# A nanobody interface with a polymerase beta nucleotidyltransferase domain

The target is a polymerase beta nucleotidyltransferase domain-containing protein from Pseudomonadota.

Target sequence: MRALTITNEELAIVKQILQTHIPNLEVWAFGSRVKGNAKPYSDLDLAVITKEPLSLQTHADLVDAFSESDLPWKVDIVDWALLTENFKHVVQSQYMVVQSRK

Starting nanobody, numbered sequentially along the chain: QVQLQESGGGLVQAGGSLRLSCAASGSFSIIYMFGWYRQAPGKLRELVAAIFYSGLKYYADSVKGRFTISRDNAKNTVYLQMNSLKAEDTAVYYCNAITLYGGDGSEYWGQGTQVTVSS

Here is the predicted structure of the unmutated complex.
């Protein structure tokens, strides 16, 4: 089991923003905060598991919501539908589900 | 509608350095993701490094600490700085990009540039 290296309070903020803007989509965390090699200010990397790319407005709203939050680090959002198969394999090798699909 | 043009390949001694460039031109709103792949004779093509428009970077374990990917958004160009080169880095290196145009994503590949590391 992979442990996401953020506090419970920080995770609650992340989940609230995701529920507000993309409540029906599955979201995975990946990268250094899943691998256990994150530095204190490392980004949190999220993959939104889409079949079609997010609208530009939805993507911008997510970026703005995370930017305006109390989180102490940047949140990077990648869109699954836009990833190459090779990069999908990178994400799939080591991830944690942050939000399940409804 | 999109062309990727690599440059910077060549012959170098082990321990040396090369810098690859790949410029994108054509019809797109943004380059969502650049990638560098490589393929040695008789081997499968492998992802070496990637960089997103957000600045997120990825490196394969085999090149971490030796290779650095970067991009220049004004020039729509991605770079791969390759240091401490080894014989096993010998391959054709390919630039890859995912572009967005009107909300649609499309994948494009460059023609490849040969990197040869002599011992």
């Amino acid at each position: 089991m992979r442990a996401l290296t953020i506090t419970n309070e920080e995770l609650a903020i992340v989940k609230q923003i995701l529920q507000t803007h993309i409540p029906n989509l599955e979201v995975w965390a990946f990268g250094s905060r899943v691998k256990g090699n994150a530095k204190p200010y490392s980004d949190l990397d999220l993959a939104v598991i889409t079949k079609e790319p997010l609208s530009l407005q939805t993507h911008a709203d997510l970026v703005d919501a995370f930017s305006e939050s109390d989180l102490p680090w940047k949140v990077d959002i990648v869109d699954w539908a836009l990833l190459t198969e090779n990069f999908k394999h990178v994400v799939q090798s080591q991830y944690m589900v942050v939000q399940s699909r409804k | 509608q999109v062309q990727l043009q690599e440059s910077g390949g060549g012959l170098v001694q082990a321990g040396g350095s090369l810098r690859l460039s790949c410029a994108a031109s054509g019809s797109f709103s943004i380059i969502y993701m650049f990638g560098w792949y490589r393929q040695a004779p008789g081997k499968l093509r492998e992802l070496v490094a990637a960089i997103f428009y957000s600045g997120l970077k990825y490196y394969a374990d085999s090149v971490k600490g030796r290779f650095t990917i970067s991009r220049d958004n004004a020039k729509n160009t991605v770079y791969l700085q390759m240091n401490s080169l080894k014989a096993e880095d010998t391959a054709v290196y390919y630039c890859n990009a995912i572009t967005l145009y009107g909300g649609d994503g499309s994948e494009y590949w460059g023609q490849g540039t040969q990197v040869t590391v002599s011992s």

All structures and effects described here come from computation, and none from experiment.

## The CDR loops at the target's V78, L82 and F87

The first design makes the replacement F52T in CDR2 of the binder, where F52 rests against the target's V78, L83 and F87. Compared with the template, meaning the best design so far, it is predicted to bind far more weakly. No reliable binding mode emerges. Threonine is small and partly polar, and probably cannot cover the hydrophobic surface that the ring occupies.

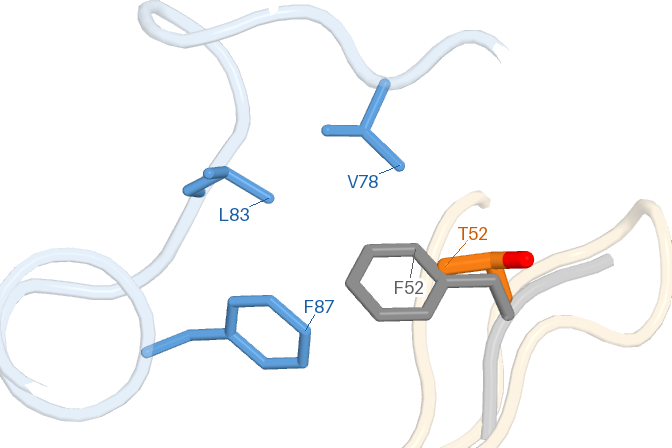
F52T beside the target's V78, L83 and F87, with the old side chain in gray, the new one in orange and target residues in blue. These views use one predicted model apiece and draw its polar contacts as dashes; the text counts only contacts that most of the models share.

F52P+L100F alters the same ring together with L100 of CDR3, which lies against the target's L82. The predicted effect is strongly negative, and the placement of the binder is uncertain. Proline removes the aromatic surface and constrains the backbone, while phenylalanine adds bulk at 100, but this design cannot separate their effects.

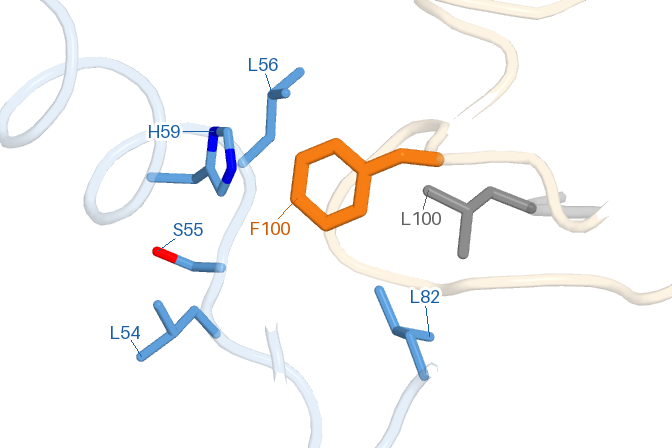
L100F with the target's L54, S55, L56, H59 and L82.

In CDR1, Y32L replaces a tyrosine that hydrogen-bonds to the backbone of the target's D79 and packs against L82. This is predicted to be highly damaging, and the model finds no dependable docking. Leucine is hydrophobic but has neither the hydroxyl nor the flat ring, either of which may be needed here.

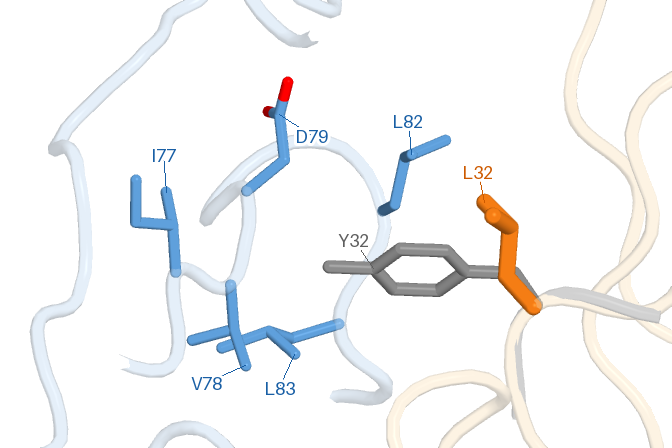
Y32L laid onto the earlier design's pose, near the target's I77, V78, D79, L82 and L83.

F52I exchanges the ring on the target's V78, L83 and F87 for a branched aliphatic side chain. It is predicted to diminish binding. I52 only grazes L83 and F87 and no longer reaches V78, although the binder's M33 gains a contact with L83. Hydrophobicity alone seems insufficient without the reach and breadth of phenylalanine.

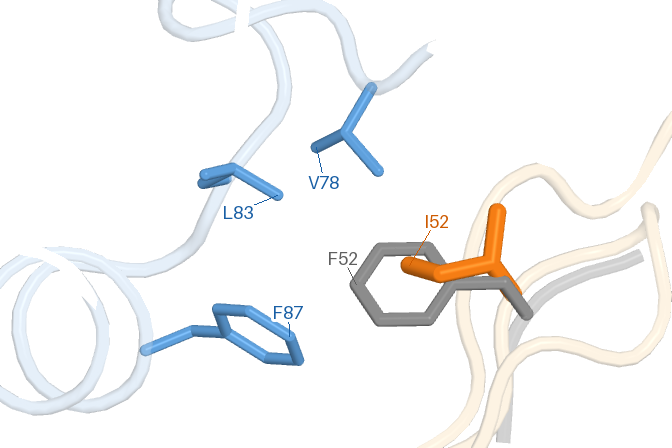
F52I with the target's V78, L83 and F87.

Y32R+L100Y changes two binder residues that meet the target's L82, one of which, Y32, also bonds to the D79 backbone. Predicted binding falls sharply, leaving no trustworthy arrangement of the complex. A charged side chain at 32 or a bulky ring at 100 could each disturb the packing around L82, and neither can be singled out.

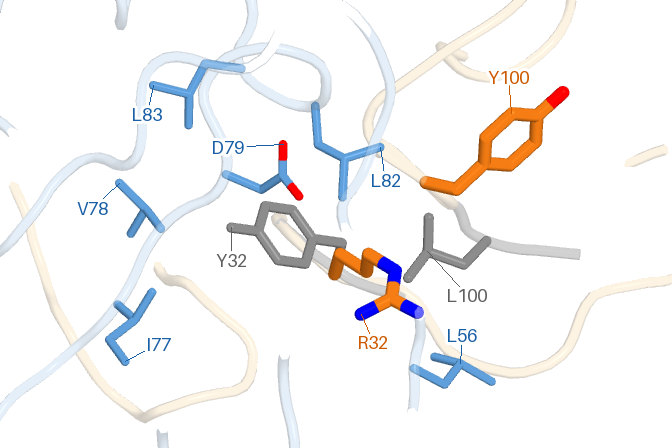
Y32R+L100Y superimposed on the earlier design's pose, with the target's L56, I77, V78, D79, L82 and L83.

F52S+G105W combines a serine in place of the ring on V78, L83 and F87 with a tryptophan in place of a CDR3 glycine that brushes the target's L82. The pair is predicted to be severely damaging, and the binder's position is unresolved. Given the earlier replacements at 52, losing the ring could suffice as an explanation, so little is learned about W105.

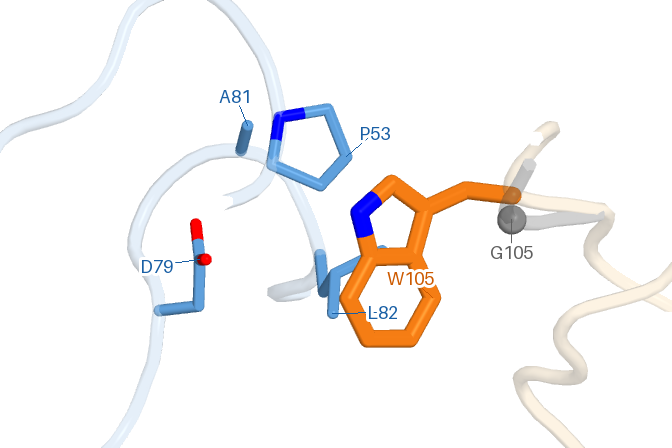
G105W laid onto the earlier design's pose, near the target's P53, D79, A81 and L82.

I31V+M33T shortens two CDR1 side chains. I31 has no stable contact with the target, whereas M33 lies across its T84 and F87. The predicted effect is negative. V31 still makes no lasting contact, and T33 gives up both of methionine's partners for a faint touch on L82. The loss of that long, flexible side chain is the likelier cause, though it is not tested alone.

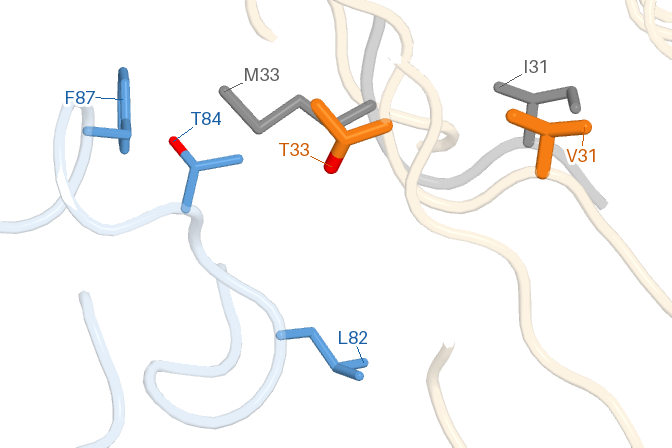
I31V+M33T with the target's L82, T84 and F87.

L100F is next made by itself, replacing the leucine that sits on the target's L82. The design is predicted to bind more weakly, and its contacts cannot be assigned with confidence. A rigid ring may fit this site less readily than leucine. The loss is smaller than with F52P+L100F, which suggests that proline added damage of its own.

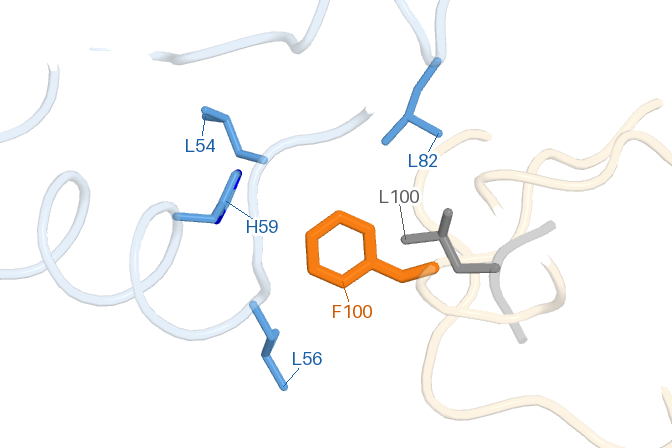
L100F alone, with the target's L54, L56, H59 and L82.

## The target's strands and the surface from L82 to V90

L56F enlarges a CDR2 leucine of the binder that only skims the target's F30, D45, D76 and V78. It is predicted to boost binding, and the design becomes the template. F56 packs against these same residues, probably because its broad ring fills space that leucine leaves open. D45 and D76 are acidic, but the nonpolar parts of their side chains can also support a ring.

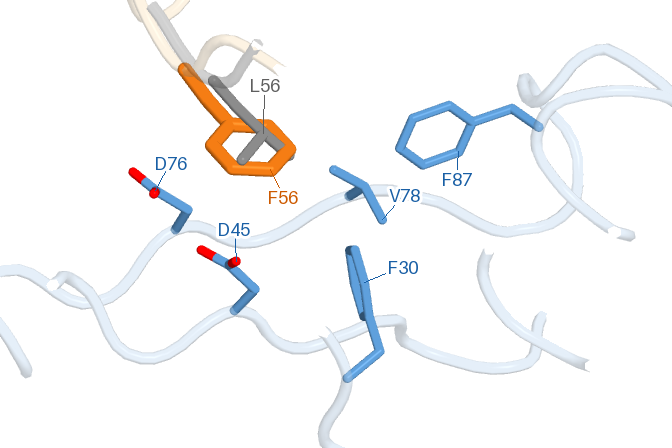
L56F with the target's F30, D45, D76, V78 and F87.

Y58N, also in CDR2, replaces a tyrosine lying on F87 and V90 in a helix of the target. The predicted effect is strongly negative, and no convincing complex is obtained. A short polar amide is presumably a poor cover for these hydrophobic side chains.

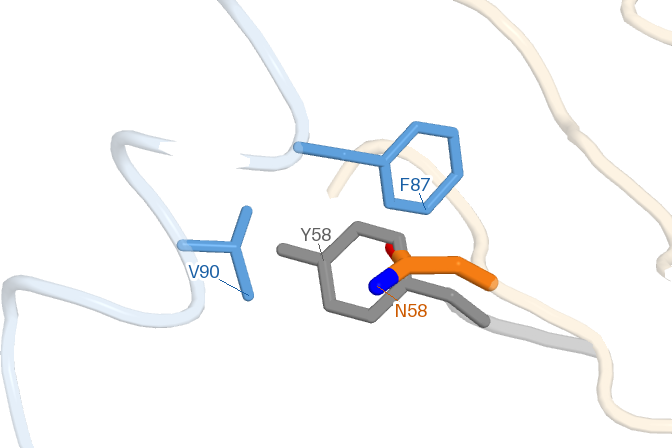
Y58N with the target's F87 and V90.

E107G removes a CDR3 side chain that has only marginal contact with the target's T84. This is predicted to diminish binding greatly, and the binder has no well-defined placement. So slight a contact does not explain the result. One possibility is that glycine loosens the base of CDR3.

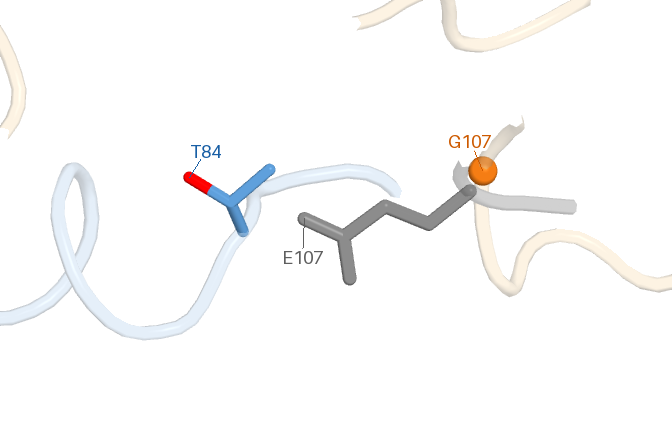
E107G beside the target's T84.

I98V trims one carbon from a CDR3 residue that packs against the target's T84. The replacement is predicted to be advantageous and is carried into the template. V98 touches L82 and T84 only lightly, but the binder's M33 now packs against L83 and its E107 against T84. The smaller side chain may let its neighbours settle closer to the target.

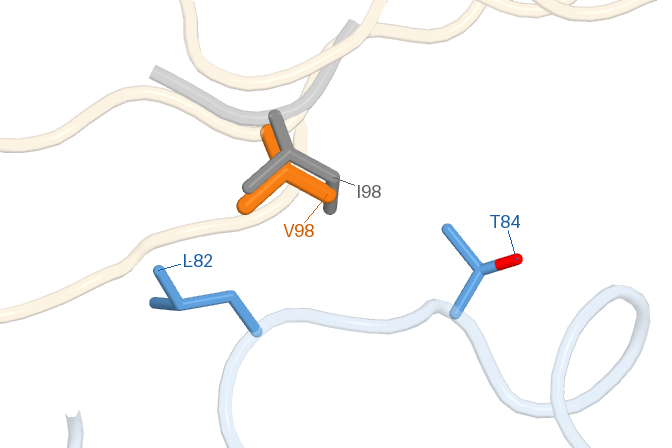
I98V with the target's L82 and T84.

S54T+G105S modestly enlarges two binder residues: S54 in CDR2, which has no persistent target contact, and G105, which brushes L82. The design is predicted to bind more tightly, and both replacements join the template. T54 lightly touches the target's H59, S105 remains at the edge of L82, and E107 loses its packing on T84. These contacts hardly account for the gain, which may reflect loop conformation and cannot be credited to either replacement alone.

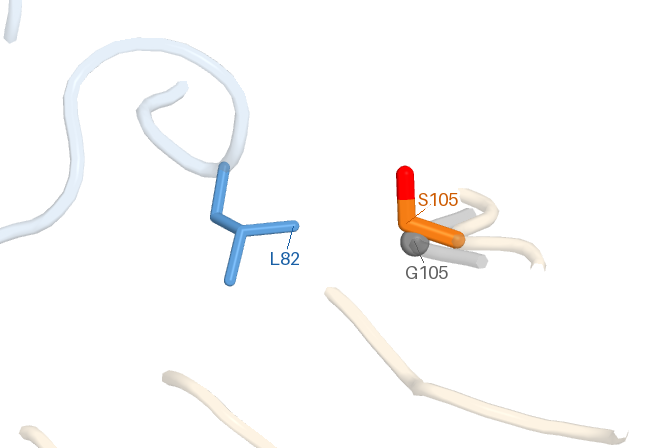
G105S beside the target's L82.

## Side-chain size and polarity at the CDR2 and CDR3 contacts

F56N puts a small amide in place of the ring on the target's F30, D45, D76 and V78. It is predicted to be highly damaging. N56 touches and hydrogen-bonds to D76 but loses the other partners, and the binder's M33 leaves T84. New contacts form between the binder's Y53 and the target's L56 and between E107 and T84, along with a salt bridge from the binder's D61 to the target's K35. Apparently none of this makes up for the ring's packing.

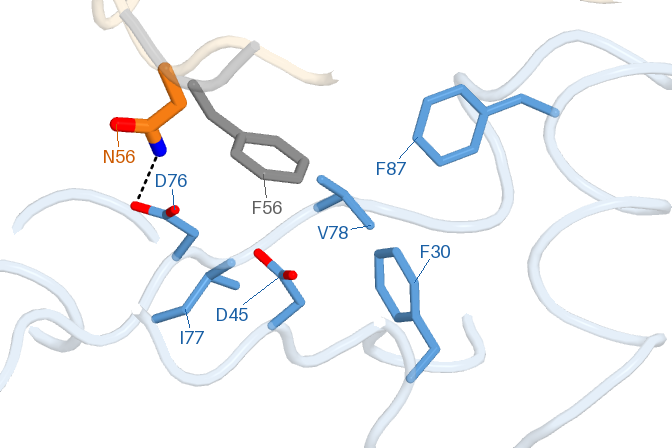
F56N with the target's F30, D45, D76, I77, V78 and F87.

L100R introduces a long, charged side chain where leucine meets the target's L82. The predicted effect is negative. R100 keeps that contact, reaches the target's L56 and hydrogen-bonds to the backbone of its L54. The cost of partly burying a charge among leucines may outweigh these additions. Together with L100F, the result suggests a preference for a compact aliphatic residue.

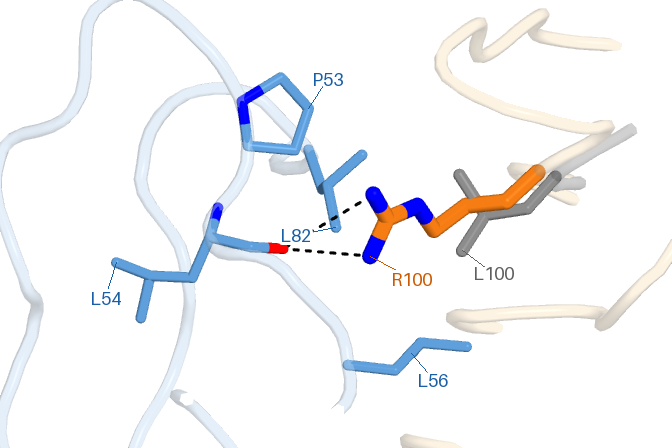
L100R with the target's P53, L54, L56 and L82.

F56W places a larger ring system where phenylalanine lies on the target's F30, D45, D76 and V78. This design is predicted to bind more weakly. W56 hydrogen-bonds to D43 and D76 and packs against D45, D76, V78 and F87, but not F30. Elsewhere, the binder's Y37 gains packing on T84, its V98 packs on L82 and its R45 backbone bonds to N86, while M33 loses L83 and T84. The indole may shift the binder enough to spoil the fit of M33.

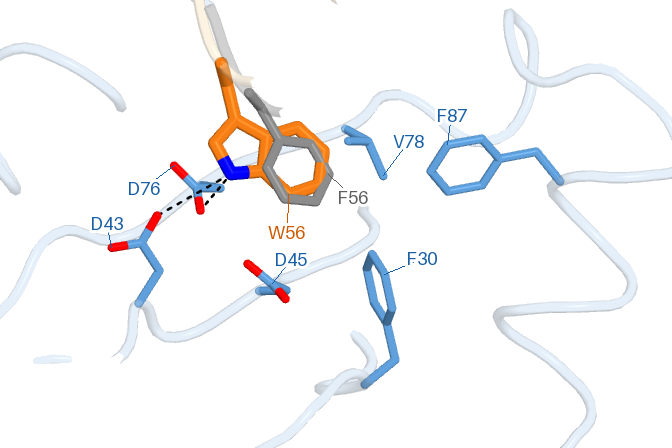
F56W with the target's F30, D43, D45, D76, V78 and F87.

S105T adds a methyl group to the serine at the edge of the target's L82. It is predicted to diminish binding. T105 actually packs more firmly on L82, but the binder's K64 comes close to the target's K35, as it does in the starting design. Repulsion between the lysines, or a branched residue constraining CDR3, could offset the extra contact.

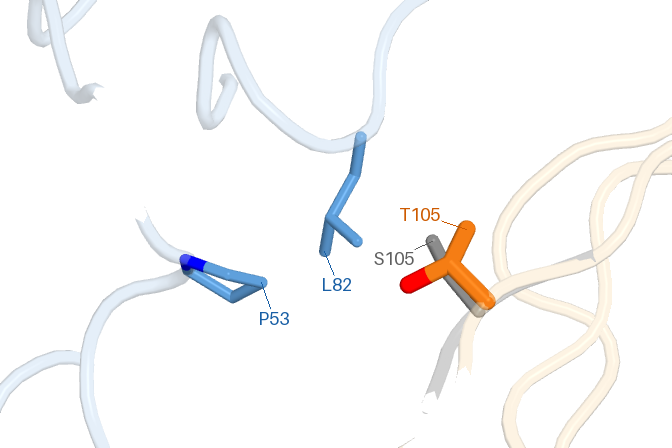
S105T with the target's P53 and L82.

F56L restores the original leucine in place of the ring on F30, D45, D76 and V78, now within the current template. The reversion is predicted to be damaging. The binder's L56 packs only on D76, although its L47 gains a contact with the target's N86 and its T54 backbone bonds to the target's K74. The advantage of phenylalanine thus persists alongside the later replacements, probably because it spans the whole patch.

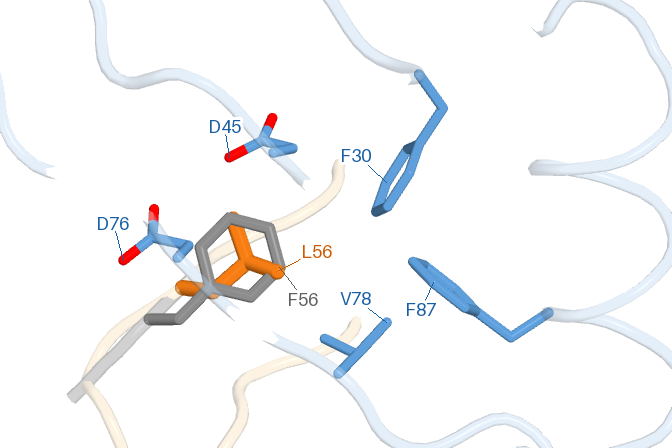
F56L with the target's F30, D45, D76, V78 and F87.

Y58F removes just the hydroxyl from the tyrosine on the target's F87 and V90. The predicted effect is negative. F58 retains both contacts, and the binder gains a bond from its R45 backbone to N86 and a salt bridge from its D61 to K35, but F56 loses the target's F30. The hydroxyl has no identified partner, so its role is unclear, though it may help to position CDR2.

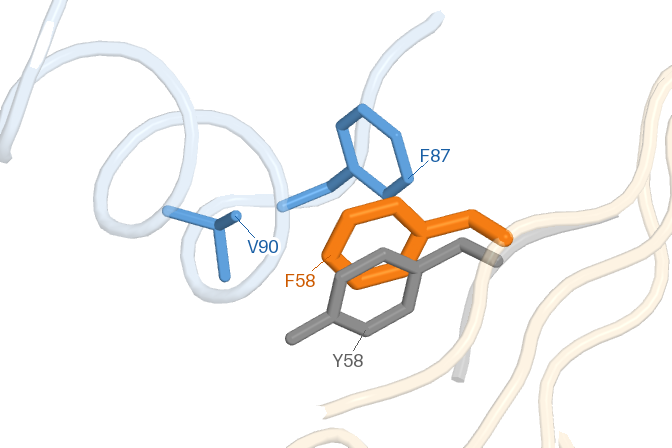
Y58F with the target's F87 and V90.

## What the target asks of a binder

The best design is S54T+L56F+I98V+G105S, which has a confidently modelled interface and is predicted to bind far more tightly than the starting nanobody.

Its sequence is: QVQLQESGGGLVQAGGSLRLSCAASGSFSIIYMFGWYRQAPGKLRELVAAIFYTGFKYYADSVKGRFTISRDNAKNTVYLQMNSLKAEDTAVYYCNAVTLYGGDSSEYWGQGTQVTVSS

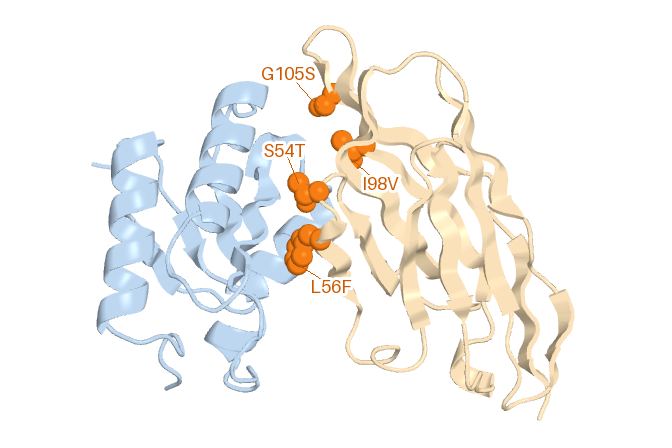
The final complex, with the target in pale blue, the binder in pale orange and the side chains that differ from the start as orange spheres.

The predictions favor a set of aromatic CDR2 residues spread over the target's strands and adjoining helix. F52 covers V78, L83 and F87, and Y58 covers F87 and V90, where tyrosine is preferred even to phenylalanine. F56 spans F30, D45, D76 and V78, a patch for which leucine and asparagine appear too small and tryptophan too large.

Around the target's L82 and T84, the models favor Y32, with its hydrogen bond to the D79 backbone, and a compact leucine at 100. They also support keeping M33 across L83, T84 and F87, although it is only ever replaced together with I31. Valine suits position 98, and T54 and S105 are favored as a pair. The binder's Y37 bonds to T84 and packs on N86, its L47 meets F87, and its Y53 bonds to H59, but none of these is tested by replacement.

The predictions argue against shrinking the aromatic residues, placing a ring or a positive charge at 100, and introducing threonine at 105 or glycine at 107. In these models, extra hydrogen bonds and salt bridges do not compensate for disturbed packing, and well-fitted cover of the target's hydrophobic surface appears to matter most.